Student: How does the starting nanobody sit on its target, a DUF222 domain-containing protein from Microbacterium?

Target: MTTIDQRCADILAPATELLAATVSAGFNQTGIPSALEAARELRAVLAQGTDGISSDTYLDWHATADDMLESMIRELEQGDPVAARKILTDPRLGLHKLTIACAGMPGW

Starting nanobody: EVQLQASGGGLVQAGGSLRLSCAASRSIANAALIGWYRQAPGKQRELVASISIGGKLDYPDSVKGRFAISRDNAENTVYLQMNSLKPEDTAVYYCNTLRLNLEEFWGQGTQVTVSS

A model of the two together, with the target as the first chain:
């Protein structure tokens, strides 16, 4: 069982590293492996499911988040961290709804 | 809104050192990425150092081993220690923060001039 508080705590580190590594990789491609690692860690958290999570905003984000991460991974593997960043920062598909759902929690 | 104030630039002889500071008007503890960038006349802005919230460091080969970024969350300040400076390091240096909510803030630049 996972509350929204616990889910936001579990996502914080991999989501933050994903953003940082993806942005950095746009300036220095040696950062791509770190971005891939963070994306895979985030997918592993999402794979635990949504039992116990009551936030509608989070659930809306979660419903398409794995597909978004898969698209990012494809772009990173093709050496295009700029395209991966555009996916991550897209207001509909990227991190935006997650940041709303977790707003005000430690680290967010 | 975070305001960033970069300082510590100046004129230095080749082989010398400088320490740049970037004071933030608000907490930087939740910044996903903090970076130093530089831009020389007629060139594009380039990354010279970044530090993620998890402590991962990134440096391009041109400065690796000579520059070190650090952060002091209690003082809301980011530093760039620059050693073994070369004339090609001459540029305006900028600090930048990126928050997880995708807000990005840039400081005003500080000039670094390295004479031979």
């Amino acid at each position: 069982m996972t509350t929204i508080d616990q889910r936001c705590a579990d996502i914080l580190a991999p989501a933050t590293e994903l953003l940082a590594a993806t942005v950095s990789a746009g300036f220095n491609q040696t950062g791509i492996p770190s971005a891939l690692e963070a994306a895979r860690e985030l997918r592993a958290v999402l794979a635990q499911g949504t039992d116990g999570i009551s936030s509608d905003t989070y659930l809306d984000w979660h419903a398409t988040a794995d597909d978004m991460l898969e698209s990012m991974i494809r772009e990173l593997e093709q050496g295009d961290p700029v395209a991966a960043r555009k996916i991550l920062t897209d207001p509909r598909l990227g991190l935006h709804k997650l940041t709303i759902a977790c707003a005000g929690m430690p680290g967010w | 809104e975070v305001q960033l104030q970069a300082s510590g630039g100046g004129l230095v002889q080749a082989g010398g050192s400088l320490r740049l500071s970037c004071a933030a008007s608000r907490s930087i503890a939740n910044a996903a990425l903090i970076g130093w960038y530089r831009q020389a006349p007629g060139k594009q802005r380039e990354l010279v150092a970044s530090i993620s919230i998890g402590g991962k460091l990134d440096y391009p080969d041109s400065v690796k081993g000579r520059f070190a970024i650090s952060r002091d969350n209690a003082e809301n300040t980011v530093y760039l220690q620059m050693n073994s400076l070369k004339p090609e390091d001459t540029a305006v240096y900028y600090c930048n923060t990126l928050r997880l909510n995708l807000e990005e803030f840039w400081g005003q630049g500080t000039q670094v001039t390295v004479s031979s």

Tutor: Every structure and outcome here is computed, and none comes from an assay. Numbering runs sequentially along each chain, without an antibody scheme.

The nanobody lies mainly along one target helix. Its CDR1 Leu33 and CDR3 Leu98, Leu100 and Leu102 cover a nonpolar patch of target Leu19, Ala20, Val23, Thr89 and Trp108, while framework Tyr37 and Leu47 rest against target Phe27. In CDR2, Ile53 touches target Thr16, Ser52 and the Gly54 backbone hydrogen-bond to target Glu17, and Asp58 bonds to target Asn28. CDR3 Glu104 forms a salt bridge with target Arg85. This is our first baseline.

Student: After S50R in CDR2, is the nanobody predicted to bind more or less avidly?

Tutor: Less avidly. Ser50 only grazes target Ser24, whereas arginine hydrogen-bonds to it and to the backbone of target Ala20. But binder Leu33 and Leu98 lose target Val23, and Tyr37 loses target Phe27. The bulky side chain may wedge the nonpolar surfaces apart.

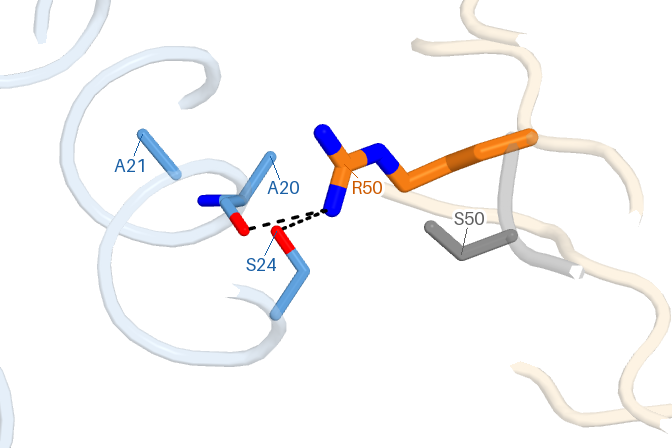
S50R beside target Ala20, Ala21 and Ser24, with the old side chain gray, the new one orange and target residues blue. These views use one predicted model apiece and draw its polar contacts as dashes; the description keeps to bonds found in a majority of the models.

Student: Claim: S52T, also in CDR2, and the baseline bind about equally. True or false?

Tutor: True, as predicted. Threonine gives up serine's hydrogen bond to target Glu17 and leans on target Ala20 instead, apparently an even trade. Ser52 stays.

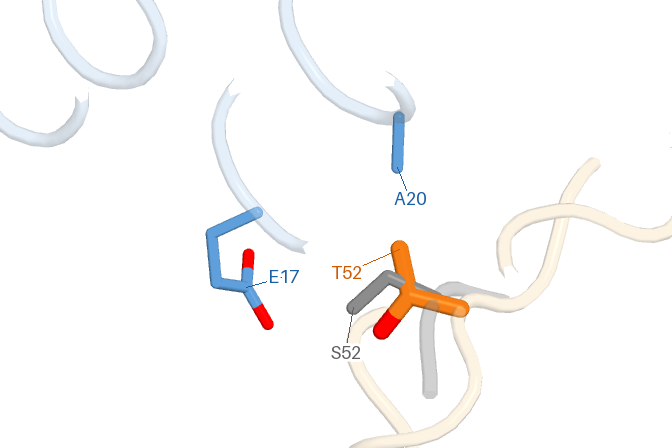
S52T with target Glu17 and Ala20.

Student: Does predicted binding rise after N101V in CDR3?

Tutor: No, it falls. Valine sits against target Thr99, which asparagine hardly reaches. That added contact doesn't explain the decline, though a branched, nonpolar residue may suit the loop poorly.

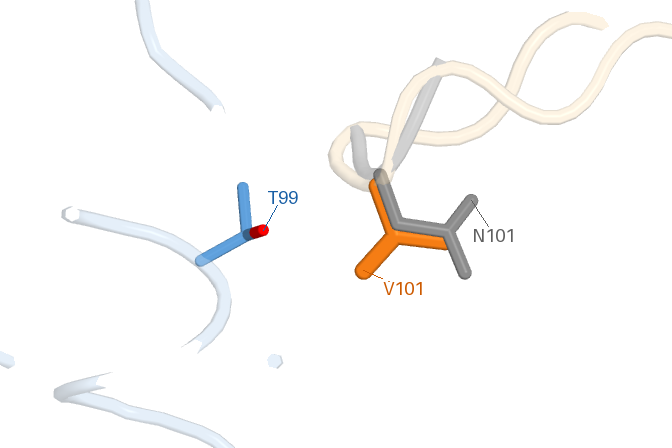
N101V with target Thr99.

Student: Is K56R in CDR2 expected to bind worse?

Tutor: No, better. Lysine only brushes target Glu17 and Ser34, while arginine settles against Ser34. It keeps the positive charge near Glu17, and its broad, flat tip probably meets this polar surface more fully. K56R enters the baseline.

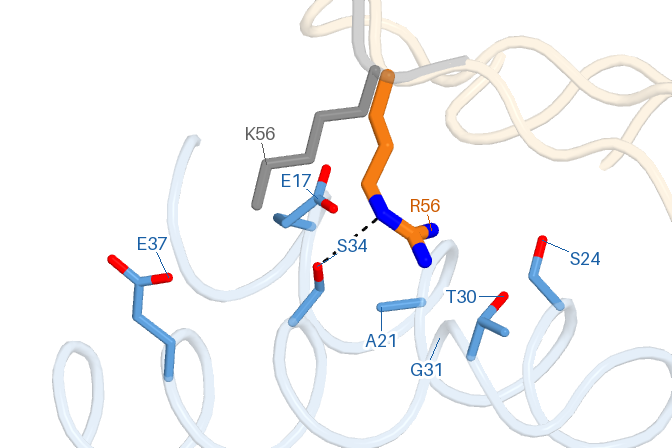
K56R with target Glu17, Ala21, Ser24, Ser34 and nearby residues.

Student: True or false: I53V in CDR2 would boost predicted affinity.

Tutor: False; it stays level. The shorter valine still touches target Thr16, so isoleucine's extra carbon seems to add little. Binder Ser52 loses its bond to target Glu17 without evident cost. We keep Ile53.

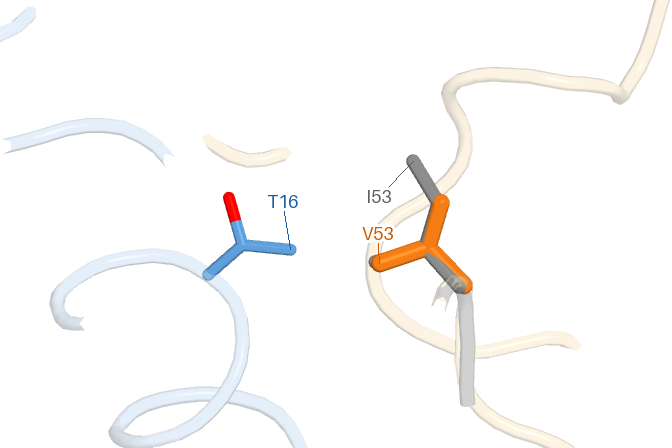
I53V with target Thr16.

Student: After I53R+L102G, spanning CDR2 and CDR3, is modelled binding more or less avid?

Tutor: More avid. Arg53 keeps the contact with target Thr16 and reaches a target loop, donating a hydrogen bond to the backbone of Gly107. The binder's Gly54 backbone also regains its bond to target Glu17. Gly102 gives up leucine's contacts with target Leu19 and Thr89. Arginine's reach or glycine's flexibility could be helping, but the two arrive together, so neither can take the credit. Both join the baseline.

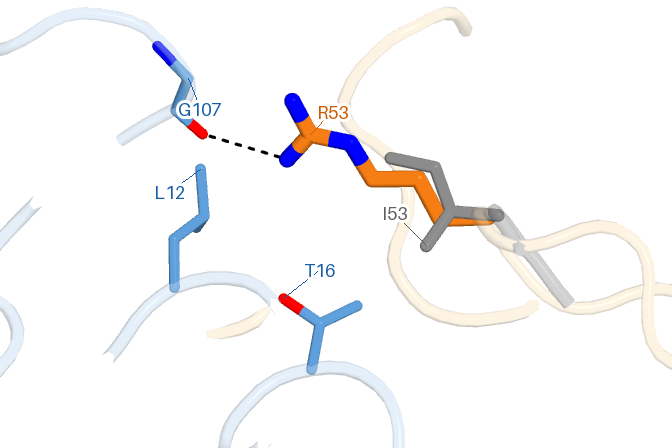
I53R with target Leu12, Thr16 and Gly107.

Student: Claim: G54Q in CDR2 and this baseline bind about equally. True or false?

Tutor: False; the mutant is predicted to bind better. Glycine's backbone bond to target Glu17 gives way to a side chain lying across target Ala13 and Thr16, and binder Arg56 now presses against Glu17. Binder Arg53 leaves Thr16, Asn30 leaves target Gly107, and Ser50 loses a bond to target Ser24. Covering more of the helix seems to outweigh those losses. G54Q is carried forward.

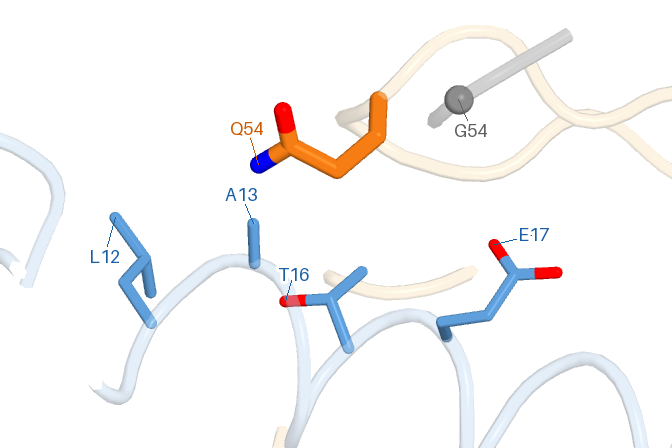
G54Q with target Leu12, Ala13, Thr16 and Glu17.

Student: Does predicted binding rise after D58T in CDR2?

Tutor: No, it falls. In this baseline Asp58 touches target Ser24 and hydrogen-bonds to it. Threonine keeps the touch without the bond, and a new contact between binder Leu100 and target Thr16 doesn't compensate. The carboxylate is probably a better partner for serine's hydroxyl.

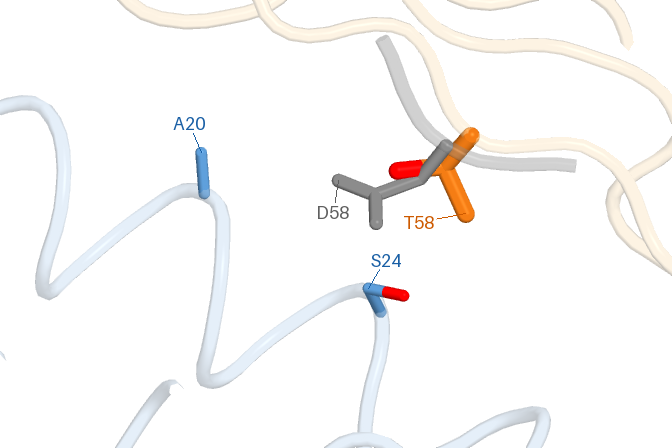
D58T with target Ala20 and Ser24.

Student: Is D58G, at the same position, expected to bind worse than the baseline?

Tutor: Yes, worse. Glycine makes no lasting target contact, and binder Arg56 loses target Ala21 and its bond to Ser34, although Arg53 picks up target Leu12. Asp58 may help position the neighboring arginine as well as hold Ser24.

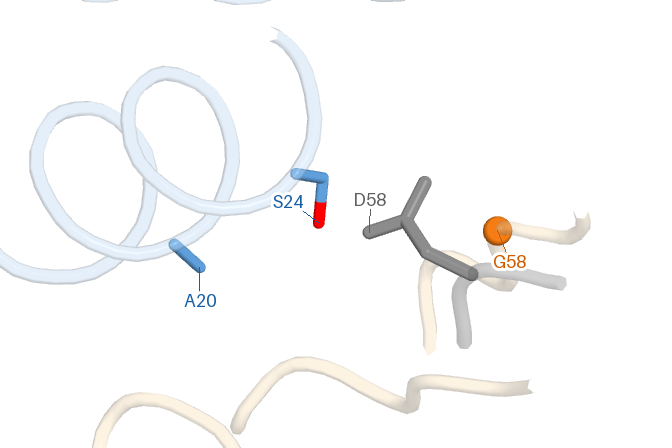
D58G with target Ala20 and Ser24.

Student: True or false: L33I+R56S, in CDR1 and CDR2, would boost predicted affinity.

Tutor: False; it goes down. Ile33 covers target Ala20 and Val23 as leucine does, and binder Ala32 gains target Leu19. The baseline's Arg56, however, makes a salt bridge with target Glu17, lies on Ala21 and bonds to Ser34. Serine manages only a hydrogen bond to Glu17. That loss of charge and reach is the likelier cause, though the mutations aren't separated.

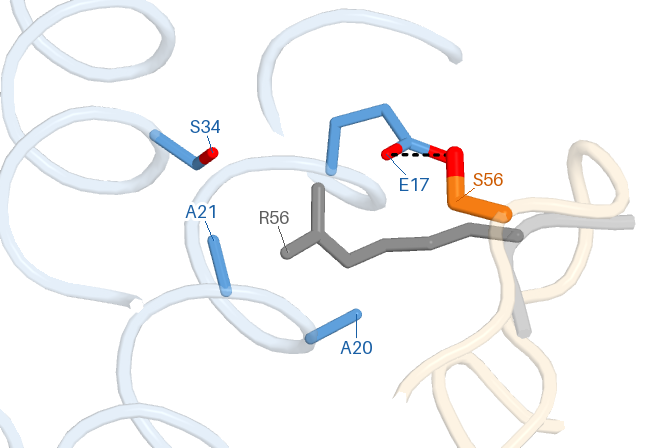
R56S with target Glu17, Ala20, Ala21 and Ser34.

Student: After N101K in CDR3, is modelled binding more or less avid?

Tutor: Less avid. Lysine rests on target Thr99, as Asn101 now does. The differences lie elsewhere: binder Gln54 leaves target Thr16, Arg56 loses its bond to target Ser34, and Asp58 switches its bond from target Ser24 to Asn28, while Leu98 gains target Val23. The nanobody may be shifting at CDR2's expense.

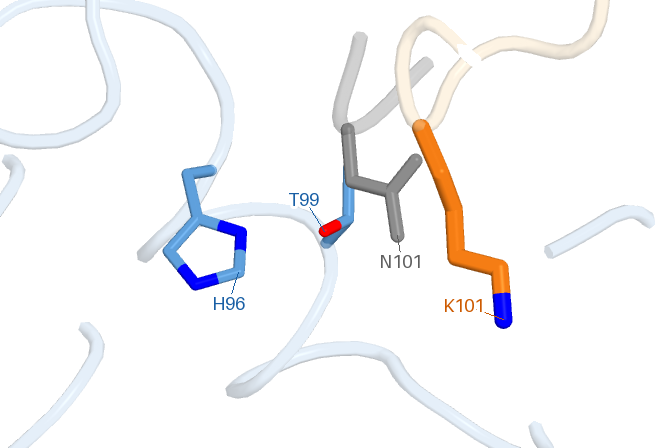
N101K with target His96 and Thr99.

Student: Claim: L100M+N101T, both in CDR3, and the baseline bind about equally. True or false?

Tutor: False; the mutant is predicted to bind worse. Methionine keeps target Ala15 and Trp108 but trades Leu19 for Thr16, and Thr101 still meets target Thr99. Binder Asn30 and Arg53 gain contacts, while Arg56 and Asp58 fit less closely against target Glu17 and Ser24. Either mutation could be responsible.

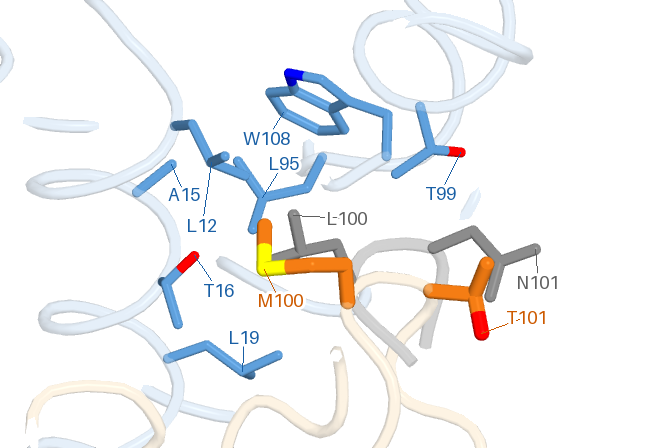
L100M+N101T with target Ala15, Thr16, Leu19, Thr99, Trp108 and nearby residues.

Student: Does predicted binding rise after G102N in CDR3?

Tutor: No, it stays flat. Asparagine reaches target Thr89, which glycine scarcely meets. Binder Asn30, Ala32 and Ser50 gain contacts, while Gln54 and Arg56 lose some. The changes may cancel, and touching Thr89 brings no evident benefit. Gly102 stays.

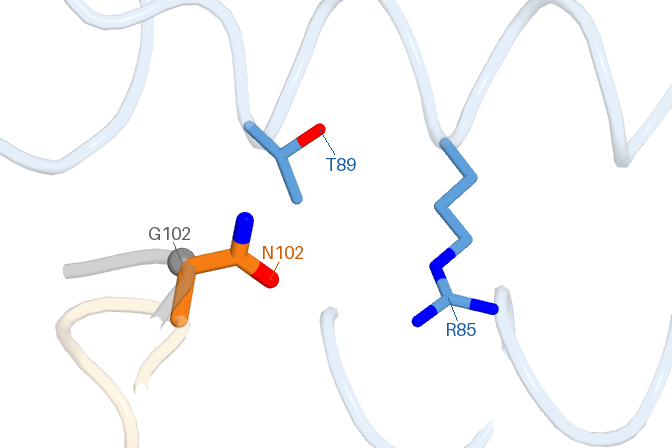
G102N with target Arg85 and Thr89.

Student: Is A32V in CDR1 expected to bind worse?

Tutor: Yes, worse. Alanine just skims the helix, whereas valine presses on target Thr16, Leu19 and Ala20. Binder Leu100 gains target Thr99, but Gln54 loses target Ala13 and Thr16, and Arg56 its bond to target Ser34. Extra bulk here plausibly pushes CDR2 out of place.

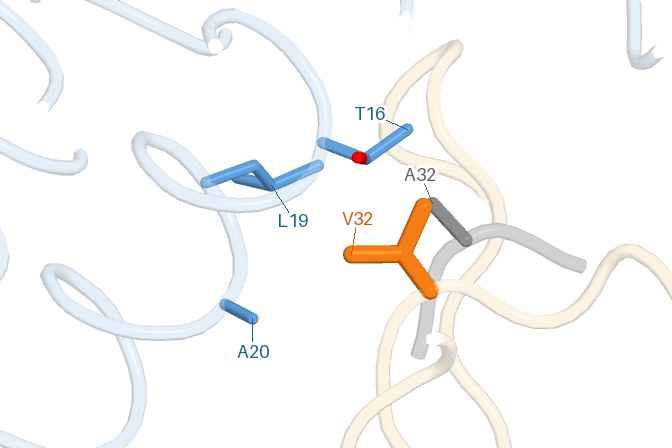
A32V with target Thr16, Leu19 and Ala20.

Student: True or false: D58E in CDR2 would boost predicted affinity.

Tutor: False; it drops sharply. Glutamate keeps the charge but loses the hydrogen bond and hardly meets target Ser24. Binder Arg56 also loses target Ala21 and its bond to Ser34. Together with threonine and glycine, this suggests that the site needs a carboxylate at aspartate's shorter reach.

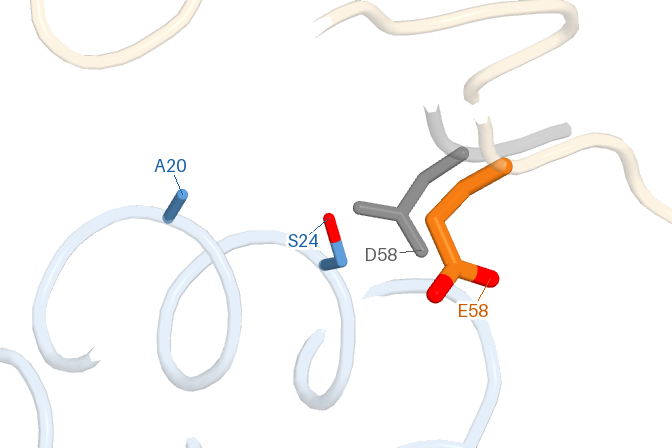
D58E with target Ala20 and Ser24.

Student: After A32V+L100I, in CDR1 and CDR3, is modelled binding more or less avid?

Tutor: Less avid. Val32 again presses on the helix. Ile100 keeps target Trp108 but exchanges Ala15 and Leu19 for Thr16 and Thr99. Binder Gln54 trades its close fit on target Ala13 and Thr16 for a hydrogen bond to Thr16, among other shifts in CDR2. Since A32V is unfavorable alone, we can only say that isoleucine doesn't rescue it.

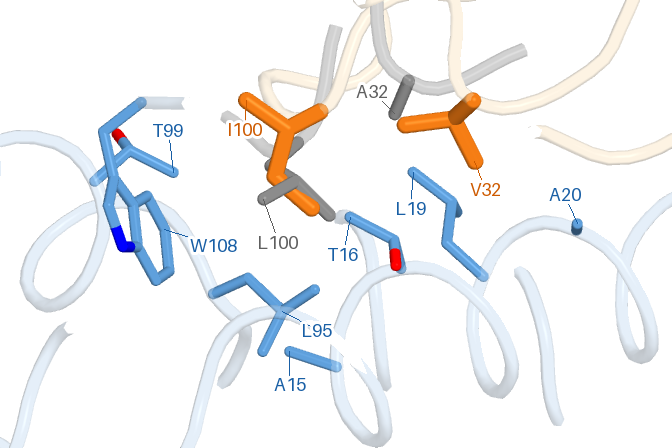
A32V+L100I with target Ala15, Thr16, Leu19, Ala20, Thr99, Trp108 and Leu95.

Student: Claim: L98I in CDR3 and the baseline bind about equally. True or false?

Tutor: False; the mutant is predicted to bind worse. Leucine lies on target Leu19, while isoleucine meets Val23 instead. Binder Asp58 loses target Ser24 and Arg56 loses target Ala21, despite gains at Arg53 and Leu100. The two side chains are equal in size and both nonpolar, so the position of the branch probably matters.

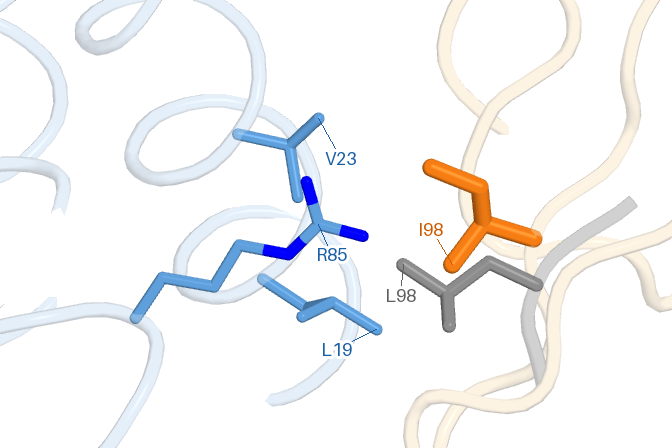
L98I with target Leu19, Val23 and Arg85.

Student: Does predicted binding rise after R56A+R99Q, in CDR2 and CDR3?

Tutor: No, it falls steeply. Alanine loses everything Arg56 does at target Glu17, Ala21 and Ser34, including the salt bridge. Binder residue 99 only grazes target Leu19 as either arginine or glutamine. The contacts point to position 56, although a contribution from R99Q can't be excluded.

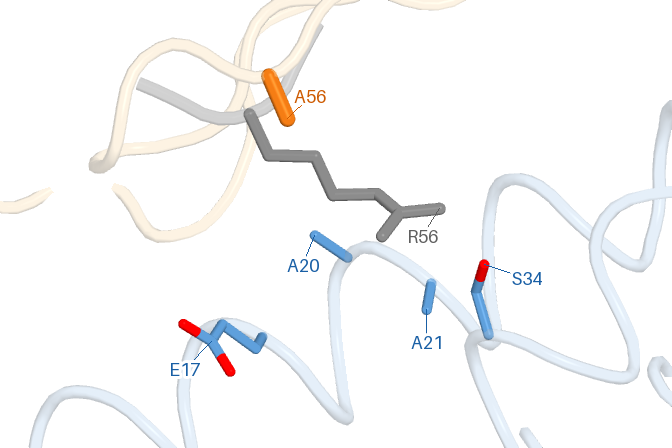
R56A with target Glu17, Ala20, Ala21 and Ser34.

Student: Is S52L+N101L, in CDR2 and CDR3, expected to bind worse?

Tutor: Yes, much worse. Leu52, like serine, hardly touches target Ala20, and Leu101 swaps asparagine's steady contact with target Thr99 for glancing ones. Binder Leu100 gains target Thr16, but Gln54 loses it, and Arg56 lies less closely on target Glu17 and Ala21. Neither leucine seems to find a pocket, and the blame can't be divided between them.

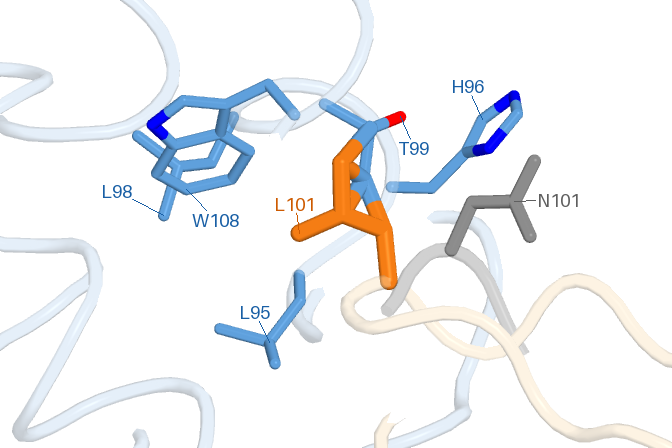
N101L with target Leu95, His96, Leu98, Thr99 and Trp108.

Student: Which design comes out best overall?

Tutor: The one carrying I53R+G54Q+K56R+L102G. It is predicted to bind far better than the start, and its interface is modelled with confidence.

Final nanobody: EVQLQASGGGLVQAGGSLRLSCAASRSIANAALIGWYRQAPGKQRELVASISRQGRLDYPDSVKGRFAISRDNAENTVYLQMNSLKPEDTAVYYCNTLRLNGEEFWGQGTQVTVSS

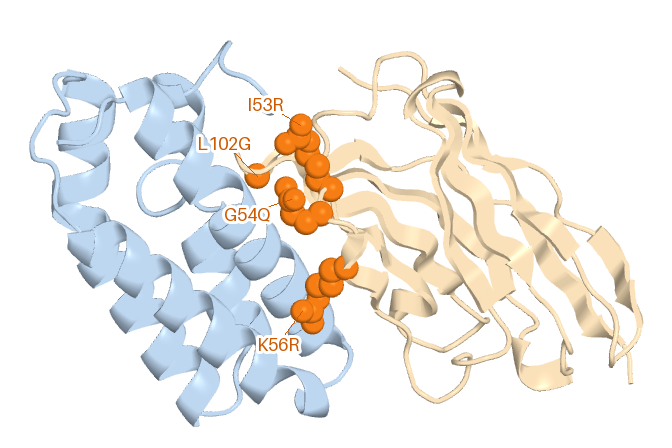
The final complex, with the target pale blue, the nanobody pale orange and side chains that differ from the start as orange spheres.

Student: What does this target want from a binder?

Tutor: The predictions favor a nonpolar core bordered by well-placed polar groups. In the core, binder Leu33 covers target Ala20 and Val23, Leu98 and Leu100 share target Leu19, with Leu100 also reaching Trp108, and Tyr37 and Leu47 meet target Phe27.

Around it, they favor a long, positive arginine at binder position 56 for target Glu17 and Ser34, a short, acidic aspartate at 58 for target Ser24, and glutamine at 54 across target Ala13 and Thr16. Arg53, reaching target Gly107, is favored as a pair with Gly102. Asn101 is best left against target Thr99, and Glu104 retains its salt bridge with target Arg85.

They disfavor added bulk at binder positions 32 and 50, isoleucine at 98, and every replacement tried for Asp58 or Asn101, as well as the mutants that shorten Arg56. A new contact at the mutated residue often comes with weaker predicted binding when established contacts elsewhere give way.